Biochemist: This site on a copG family ribbon-helix-helix protein from Nitrososphaeraceae combines a strand, greasy helical surfaces and scattered charges. How can a 75-residue minibinder cover the grease while satisfying the polar groups?

Target: MTDDSKKTVTMTFRIEEGVMGKLRSESEKREVSLNTLVNQILKRFVEWDVYEPKIGMIPIARPIVHTLFENMEREEIIEMAQKVGKGVVHDIALFMKTRMDLSSFLSWLETRMKSSSIEFSHSENEGRHVFVMKHDLGYNWSLYHKTLLEQIFNEILNRRVDIVTSNTMLTLTVDE

Starting binder: DFFDEFDFLPPEVLIYLLSIMSKELLEKAFEKVEKEIEKIKEDRKKDPDEIIIEDEDSDEELAELIKKAFRENFG

In silico complex, binder last:
């Protein structure tokens, strides 16, 4: 994922005063500049929101997601990921990225996790890439994603991946 | 911040989740969900002026403004 050879464009917009007031208040609450907040909103719009009506994913409050997943047995989570989750995630990622290679899928994964306000960080050392996803959705949510991601990497991307899970974390390691 | 955060599930996954729950397990899950809803309602009382963070109408208005701005400048 290449960034920071920043190519930016400056444009002037007329925005309703009430909307700007809410944006300023939100930027103060999040402790970011107004410019940073607006860029975050626009980035989310072009990477996720334009696709949302077409991919059919349903927004559900995170505590409810946690509860639904935690009421399942481990074996049922694994079965769901294999029977349903892998295929649906593959189809959605391919639709949004138009190709299914390692970099495109990892980019999709970042977008998907950030759409749910899940921390997504990336580090690289000598060709080994580590992605950390930090969440509050419980162990079964981590297990579900580990299971479907392992299958996508192995069966579709033809890549080995190591995924470690906890109640609050997925750590995904992949070489080059 | 509960009011600002959602996860996204494909409908196929949600249907699968519901289809494998027994009646007893489903009742326990709903009981837990009702407790989470009550927490949401209590949080709203603590700051009633902040009721719009999860205001889908306000979010939709902002999204339409941005879409319009995109069309006028890029489309």
């Amino acid at each position: 994922m290449t960034d920071d050879s920043k190519k930016t464009v400056t444009m002037t917009f007329r925005i309703e005063e009430g909307v700007m007031g809410k944006l300023r208040s939100e930027s103060e609450k999040r402790e970011v500049s107004l410019n940073t907040l607006v860029n975050q909103i626009l980035k989310r719009f072009v990477e996720w929101d334009v696709y949302e009506p077409k991919i059919g994913m349903i927004p559900i409050a995170r505590p409810i997601v946690h509860t639904l997943f935690e009421n399942m047995e481990r074996e049922e989570i694994i079965e769901m990921a294999q029977k349903v989750g892998k295929g649906v995630v593959h189809d959605i990622a391919l639709f949004m990225k138009t190709r299914m290679d390692l970099s495109s899928f990892l980019s999709w994964l970042e977008t998907r996790m950030k759409s749910s306000s899940i921390e997504f960080s990336h580090s690289e050392n000598e060709g080994r890439h580590v992605f950390v996803m930090k969440h509050d959705l419980g162990y079964n949510w981590s297990l579900y994603h580990k299971t479907l991601l392992e299958q996508i990497f192995n069966e579709i991307l033809n890549r080995r991946v190591d995924i470690v899970t906890s109640n609050t974390m997925l750590t995904l390691t992949v070489d080059e | 911040d509960f009011f600002d955060e959602f996860d996204f599930l494909p409908p196929e996954v949600l249907i699968y989740l519901l289809s494998i729950m027994s009646k007893e397990l489903l009742e326990k899950a709903f009981e837990k969900v009702e407790k989470e809803i009550e927490k949401i309602k209590e949080d709203r009382k603590k700051d009633p002026d902040e009721i719009i963070i999860e205001d889908e109408d306000s979010d939709e208005e902002l999204a339409e403004l941005i879409k319009k701005a995109f069309r006028e400048n890029f489309g």

Structural biologist: Every structure and outcome here is computed by a prediction model, not measured. Each candidate is compared with the baseline, the best design so far.

Biochemist: Take the binder replacements Phe6Tyr, Met21Lys, Lys32Arg and Lys67Ile.

Structural biologist: Phe6 lies along target Pro59, Ile60 and Ala61; Met21 touches target Leu68, Lys32 target Thr67, and Lys67 nothing consistently. The set is predicted to be harmful, with no reliable placement of the binder. Putting charge beside that leucine may contribute.

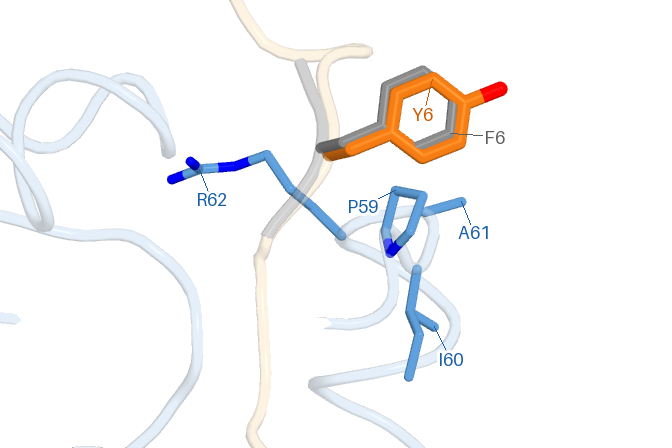
Phe6Tyr near target Pro59 to Arg62, with the old side chain gray, the new orange and target residues blue. Here and below, any dashes link polar atoms that lie close in one sampled model; some don't hold up in repeat predictions, and the text doesn't count them.

Biochemist: What about Glu5Asn and Ile20Lys?

Structural biologist: Glu5, in a loop, grazes target Ala61 and Arg62; Ile20, in the first helix, meets target Met72 and Glu76. This candidate comes out ahead in the prediction and becomes the baseline. Asn5 forms a backbone hydrogen bond with target Arg62, perhaps extending the strand pairing, while Lys20 still reaches the methionine.

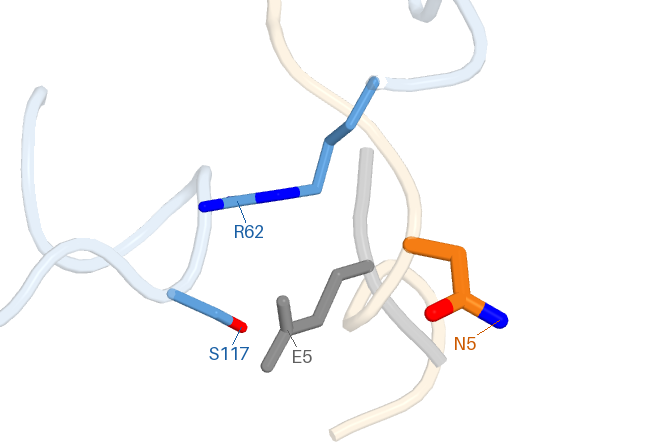
Glu5Asn with target Arg62 and Ser117.

Biochemist: And Lys28Phe with Glu54Lys?

Structural biologist: Neither original residue holds a steady target contact. The pair is predicted to destabilize the complex, leaving its arrangement uncertain. The contacts don't explain why.

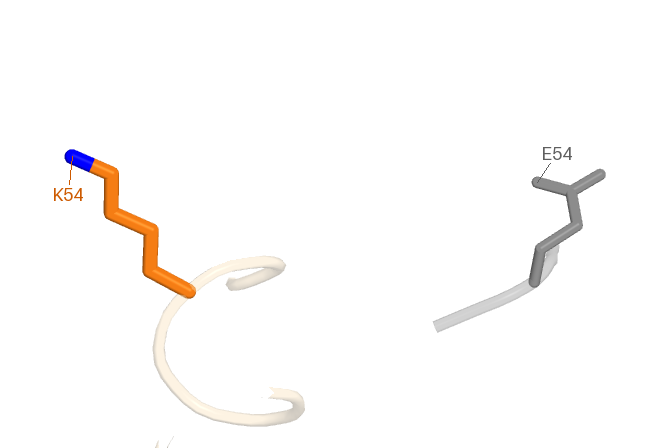
Glu54Lys overlaid on the earlier pose, with no target residue close enough to draw.

Biochemist: Suppose we combine Phe8Tyr, Glu12Asp, Tyr16Lys and Glu36Val.

Structural biologist: Phe8, on the binder's strand, nestles among target Trp48, Glu52, Met57, Pro59 and Ser115. Glu12 skims target Val84 and Val88, Tyr16 covers target Met72, Met80 and Val84, and Glu36 touches target Pro63. Binding is predicted to weaken, and no dependable pose emerges. Replacing a ring with a charge on that greasy patch is one suspect.

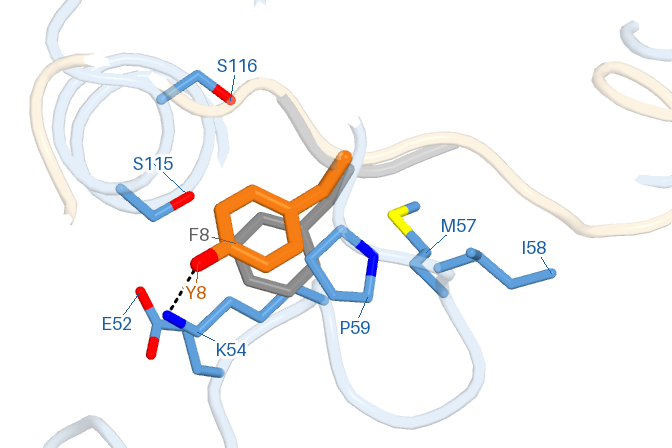
Phe8Tyr amid target Glu52, Met57, Pro59 and Ser115.

Biochemist: How do Phe6Arg, Leu17Met and Lys32Val fare?

Structural biologist: Phe6 lines the target strand, Leu17 sits against target Leu68, Phe69, Met72 and Met80, and Lys32 hydrogen-bonds to target Thr67. They are predicted to strengthen binding and are carried forward. Arg6 and Met17 keep their predecessors' partners, while Val32 meets target Ile64, plausibly a good hydrophobic match.

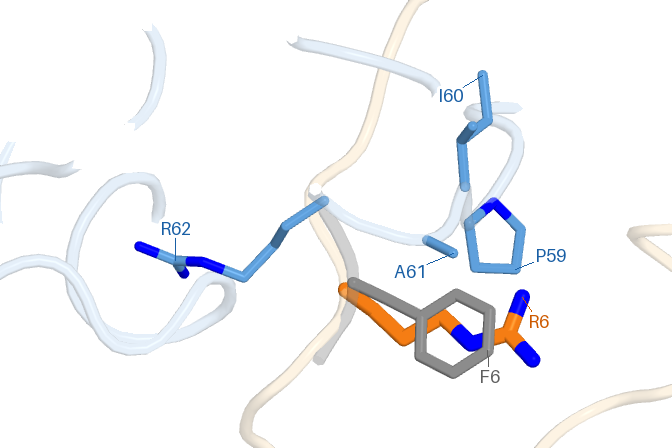
Phe6Arg alongside target Pro59 to Arg62.

Biochemist: What if Glu12Ser accompanies a reversion, Met17Leu?

Structural biologist: Glu12 now rests on target Val88, and Met17 occupies that hydrophobic cluster. The candidate comes out behind in the prediction. Ser12 hardly reaches the valine, while Leu17 keeps the same neighbors. The shorter serine or the less adaptable leucine could be responsible.

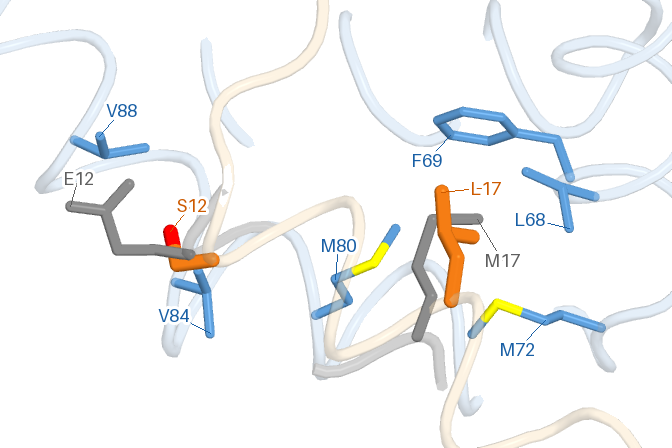
Met17Leu and Glu12Ser with target Leu68, Phe69, Met72, Met80 and Val88.

Biochemist: Consider two loop replacements, Phe2Ile and Asp49Thr.

Structural biologist: Phe2 leans on target Glu26, Arg30 and Ile41; Asp49 has a backbone hydrogen bond with target Lys22. The prediction is that they are harmful. Ile2 shifts to target Arg30 and Gln40, and Thr49 loses its hold, so peripheral contacts may matter.

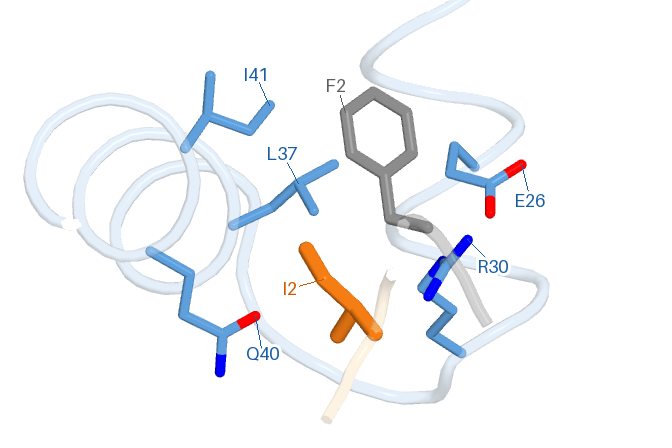
Phe2Ile near target Glu26, Arg30, Gln40 and Ile41.

Biochemist: What happens with Pro10Thr and Pro11Met?

Structural biologist: Pro10 ends the binder's strand against target Met57 and Val88; Pro11 starts the helix beside target Gly56. They are predicted to stabilize the complex greatly, giving a new baseline. Thr10 keeps both partners, Met11 reaches target Ile58, and binder Met21 and Leu25 engage target Asn71. Removing two rigid prolines may let the helices settle better.

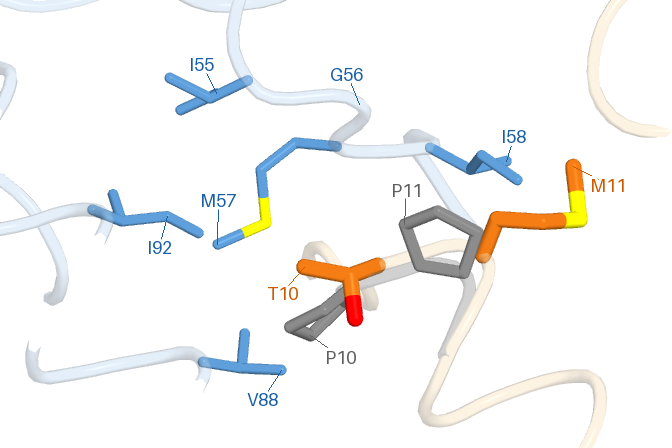
Pro10Thr and Pro11Met near target Gly56, Met57, Ile58 and Val88.

Biochemist: Then Phe3Trp, Val13Ile and Leu62Ala?

Structural biologist: Phe3 touches target Glu26 and Arg30, Val13 target Met80, and Leu62 target Ile64. Predicted binding is much weaker. Ile13 adds target Val84 and Tyr144, but Trp3 and Ala62 disengage, and binder Arg6 approaches the like-charged target Arg44. Those costs probably outweigh the added packing.

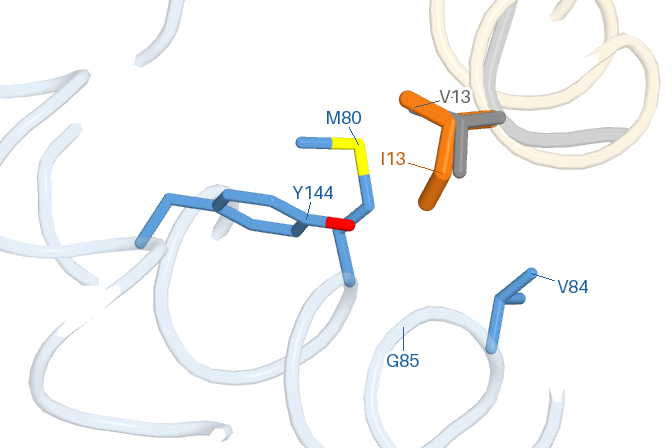
Val13Ile among target Met80, Val84 and Tyr144.

Biochemist: How about Tyr16Lys, Ala29Phe and Asp47Phe?

Structural biologist: Tyr16 covers its greasy patch, Ala29 brushes target Thr67, Leu68 and Asn71, and Asp47 has no regular partner. This candidate falls far behind in the prediction, without a trustworthy pose. Lys16 is again suspect, though a bulky Phe29 might crowd the interface.

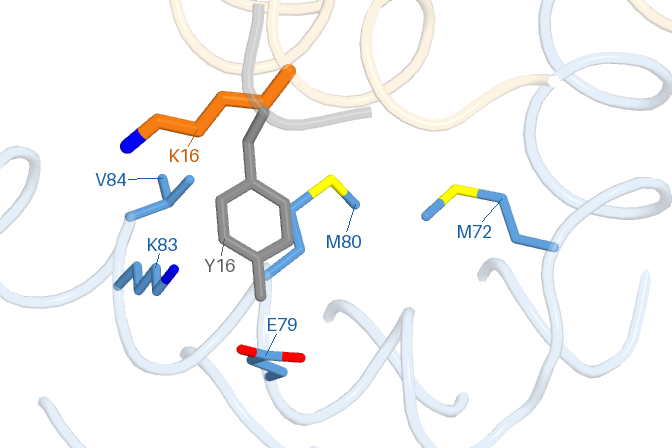
Tyr16Lys beside target Met72, Met80 and Val84.

Biochemist: Now Phe8Tyr, Tyr16Phe, Leu25Lys and Glu54Lys.

Structural biologist: Phe8 sits by target Trp48, Tyr16 over target Met80, and Leu25 against target Asn71; Glu54 is unengaged. The set is predicted to be helpful and joins the baseline. Tyr8 hydrogen-bonds to target Arg44, Phe16 preserves the aromatic cover, and Lys25 forms a salt bridge with target Glu73. Lys54 stays free. The new polar pairings may explain the gain, and Tyr8 and Lys54 are evidently tolerable in this company.

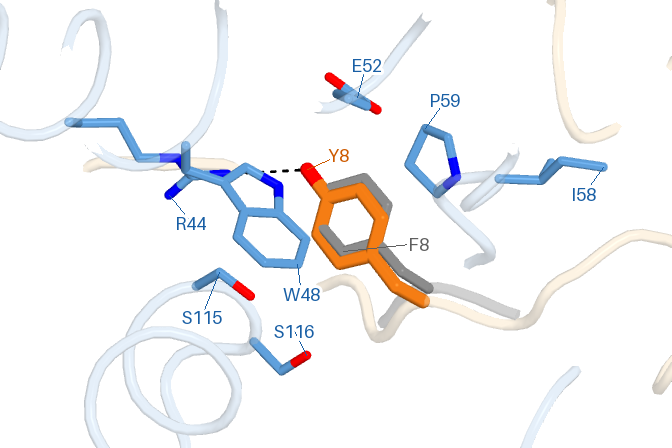
Phe8Tyr with target Arg44, Trp48, Glu52 and Pro59.

Biochemist: What do Val33Thr and Ser58Ala do?

Structural biologist: Val33 touches target Ile64, and Ser58 hydrogen-bonds to the backbone of target Pro59. They are predicted to be harmless, but bring no gain, so the baseline stands. Both new residues keep their neighbors, suggesting the lost hydrogen bond is dispensable.

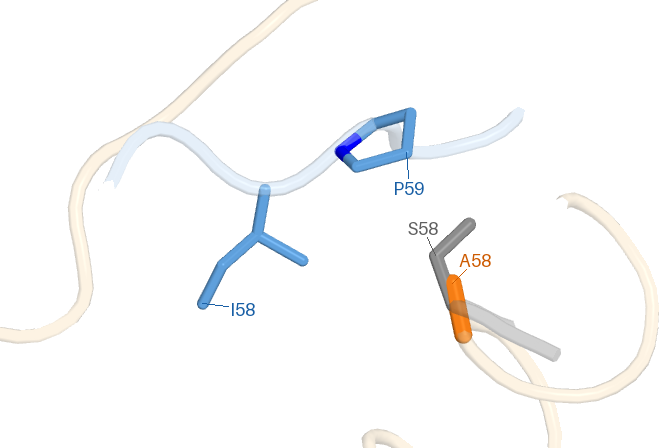
Ser58Ala beside target Ile58 and Pro59.

Biochemist: And Val13Glu together with Val33Thr and Ser58Ala?

Structural biologist: Val13 contacts target Met80; the other two start as before. Predicted binding is essentially unchanged, as is the baseline. Glu13 hydrogen-bonds to target Tyr144, perhaps compensating for leaving the methionine.

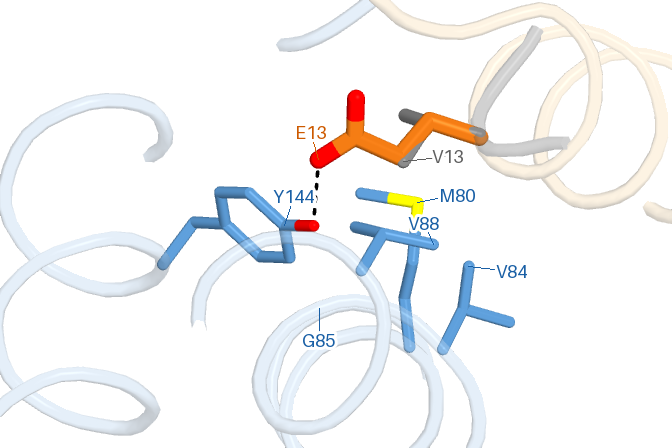
Val13Glu near target Met80, Val84 and Tyr144.

Biochemist: Where do Tyr8Arg and Leu14Pro lead?

Structural biologist: Tyr8 fills the pocket by target Trp48 and Arg44, and Leu14 rests on target Ile60. They are predicted to destabilize the complex severely, with no credible docking. Arginine could be repelled by target Arg44, and proline, lacking a backbone NH, could disrupt the helix.

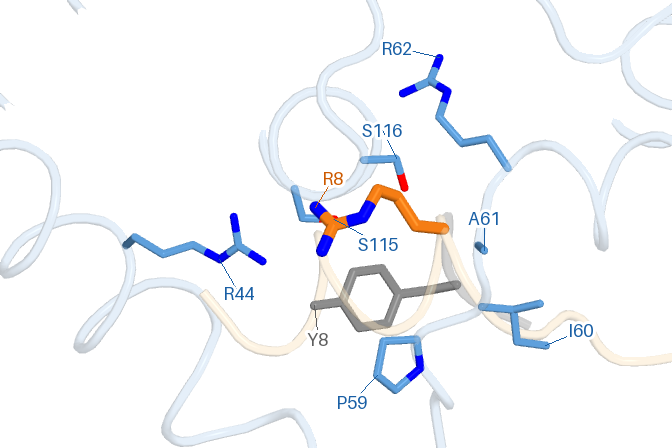
Tyr8Arg overlaid on the earlier pose, near target Arg44, Pro59 and Ser115.

Biochemist: What of Asp1Glu and Phe3Asn?

Structural biologist: Asp1 has a backbone hydrogen bond with target Arg30, and Phe3 touches target Ile41 and Arg44. The prediction comes out level, so neither is kept. Both positions lose their contacts, which apparently contribute little.

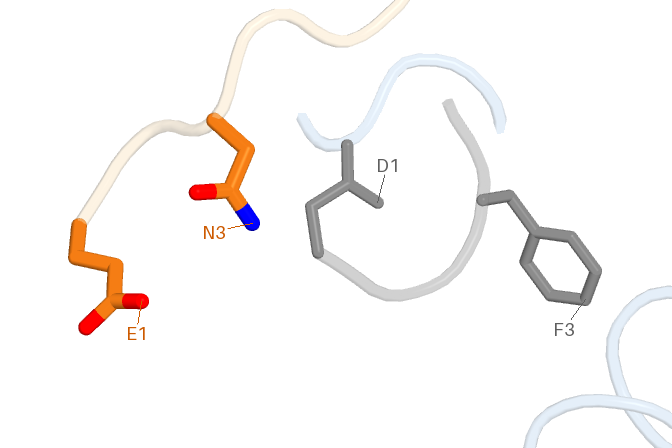
Asp1Glu and Phe3Asn, with the old binder overlaid on the new pose and no target residue close enough to draw.

Biochemist: Take Glu50Gln, Ile51Glu and Glu61Ala.

Structural biologist: Glu50 forms a salt bridge with target Lys29, Ile51 touches target Lys22, and Glu61 has no steady partner. The predicted effect is neutral, and the baseline stays. The bridge disappears and Glu51 only skirts the lysine, so this loop's grip seems expendable.

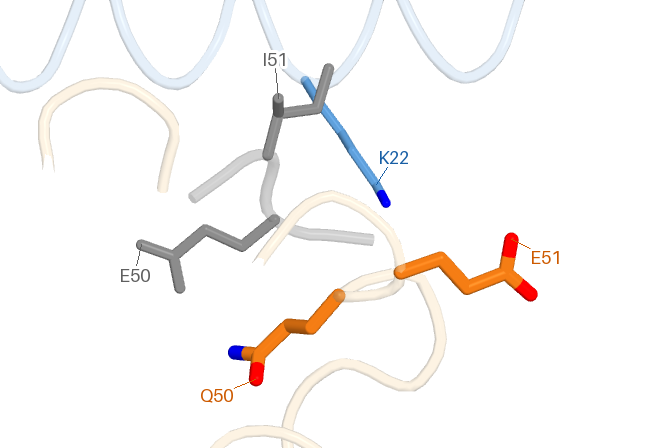
Ile51Glu and Glu50Gln near target Lys22, with the old binder overlaid on the new pose.

Biochemist: And Asn5Asp, Arg6Tyr, Ala29Lys and Ile51His?

Structural biologist: Asn5 bonds with target Arg62, Arg6 with the backbone of target Pro59. Ala29 lies near target Thr67 and Asn71, and Ile51 on target Lys22. The combination is predicted to be very harmful. Asp5 keeps only the backbone bond, Tyr6 loses its hydrogen bond, and His51 detaches. Lys29 presses against target Thr67 and Asn71 while neighboring binder residues lose contacts, suggesting that it wedges the helices apart.

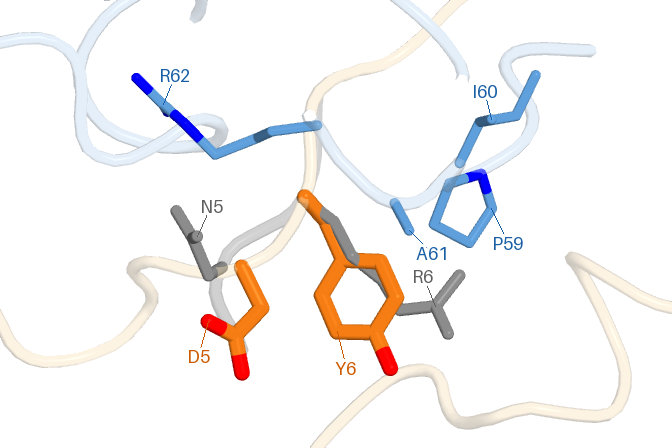
Arg6Tyr and Asn5Asp along target Pro59 to Arg62.

Biochemist: Which design is best overall?

Structural biologist: The baseline that acquired Tyr8, Phe16, Lys25 and Lys54. It comes out far ahead of the start in the prediction, with a confidently modelled interface.

Its sequence: DFFDNRDYLTMEVLIFMLSKMSKEKLEKAFEVVEKEIEKIKEDRKKDPDEIIIKDEDSDEELAELIKKAFRENFG

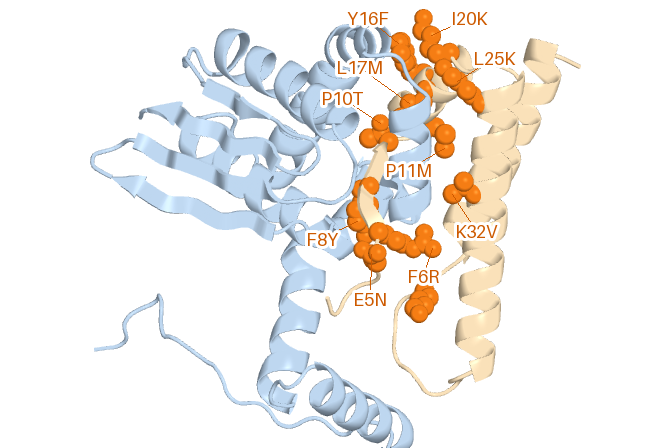
The final complex, with the target pale blue, the binder pale orange and side chains differing from the start as orange spheres.

Biochemist: So what does this target want?

Structural biologist: The predictions favor a binder strand whose positions 5, 7 and 9 pair with the backbones of target Arg62, Ile60 and Ile58. Binder Asp7, never varied, adds a salt bridge to target Arg112. Position 8 suits an aromatic ring, with tyrosine also reaching target Arg44, and threonine and methionine at 10 and 11 beat two prolines.

Hydrophobic binder residues Leu14, Phe16, Met17 and Met21 cover the surface from target Ile60 to Val84, while Val32 meets target Ile64. Binder Asn5, Arg6 and Lys25 supply polar contacts around them.

The predictions discourage arginine at binder position 8, proline at 14, lysine at 16 or 21, and bulk at 29, although each is seen only alongside other replacements.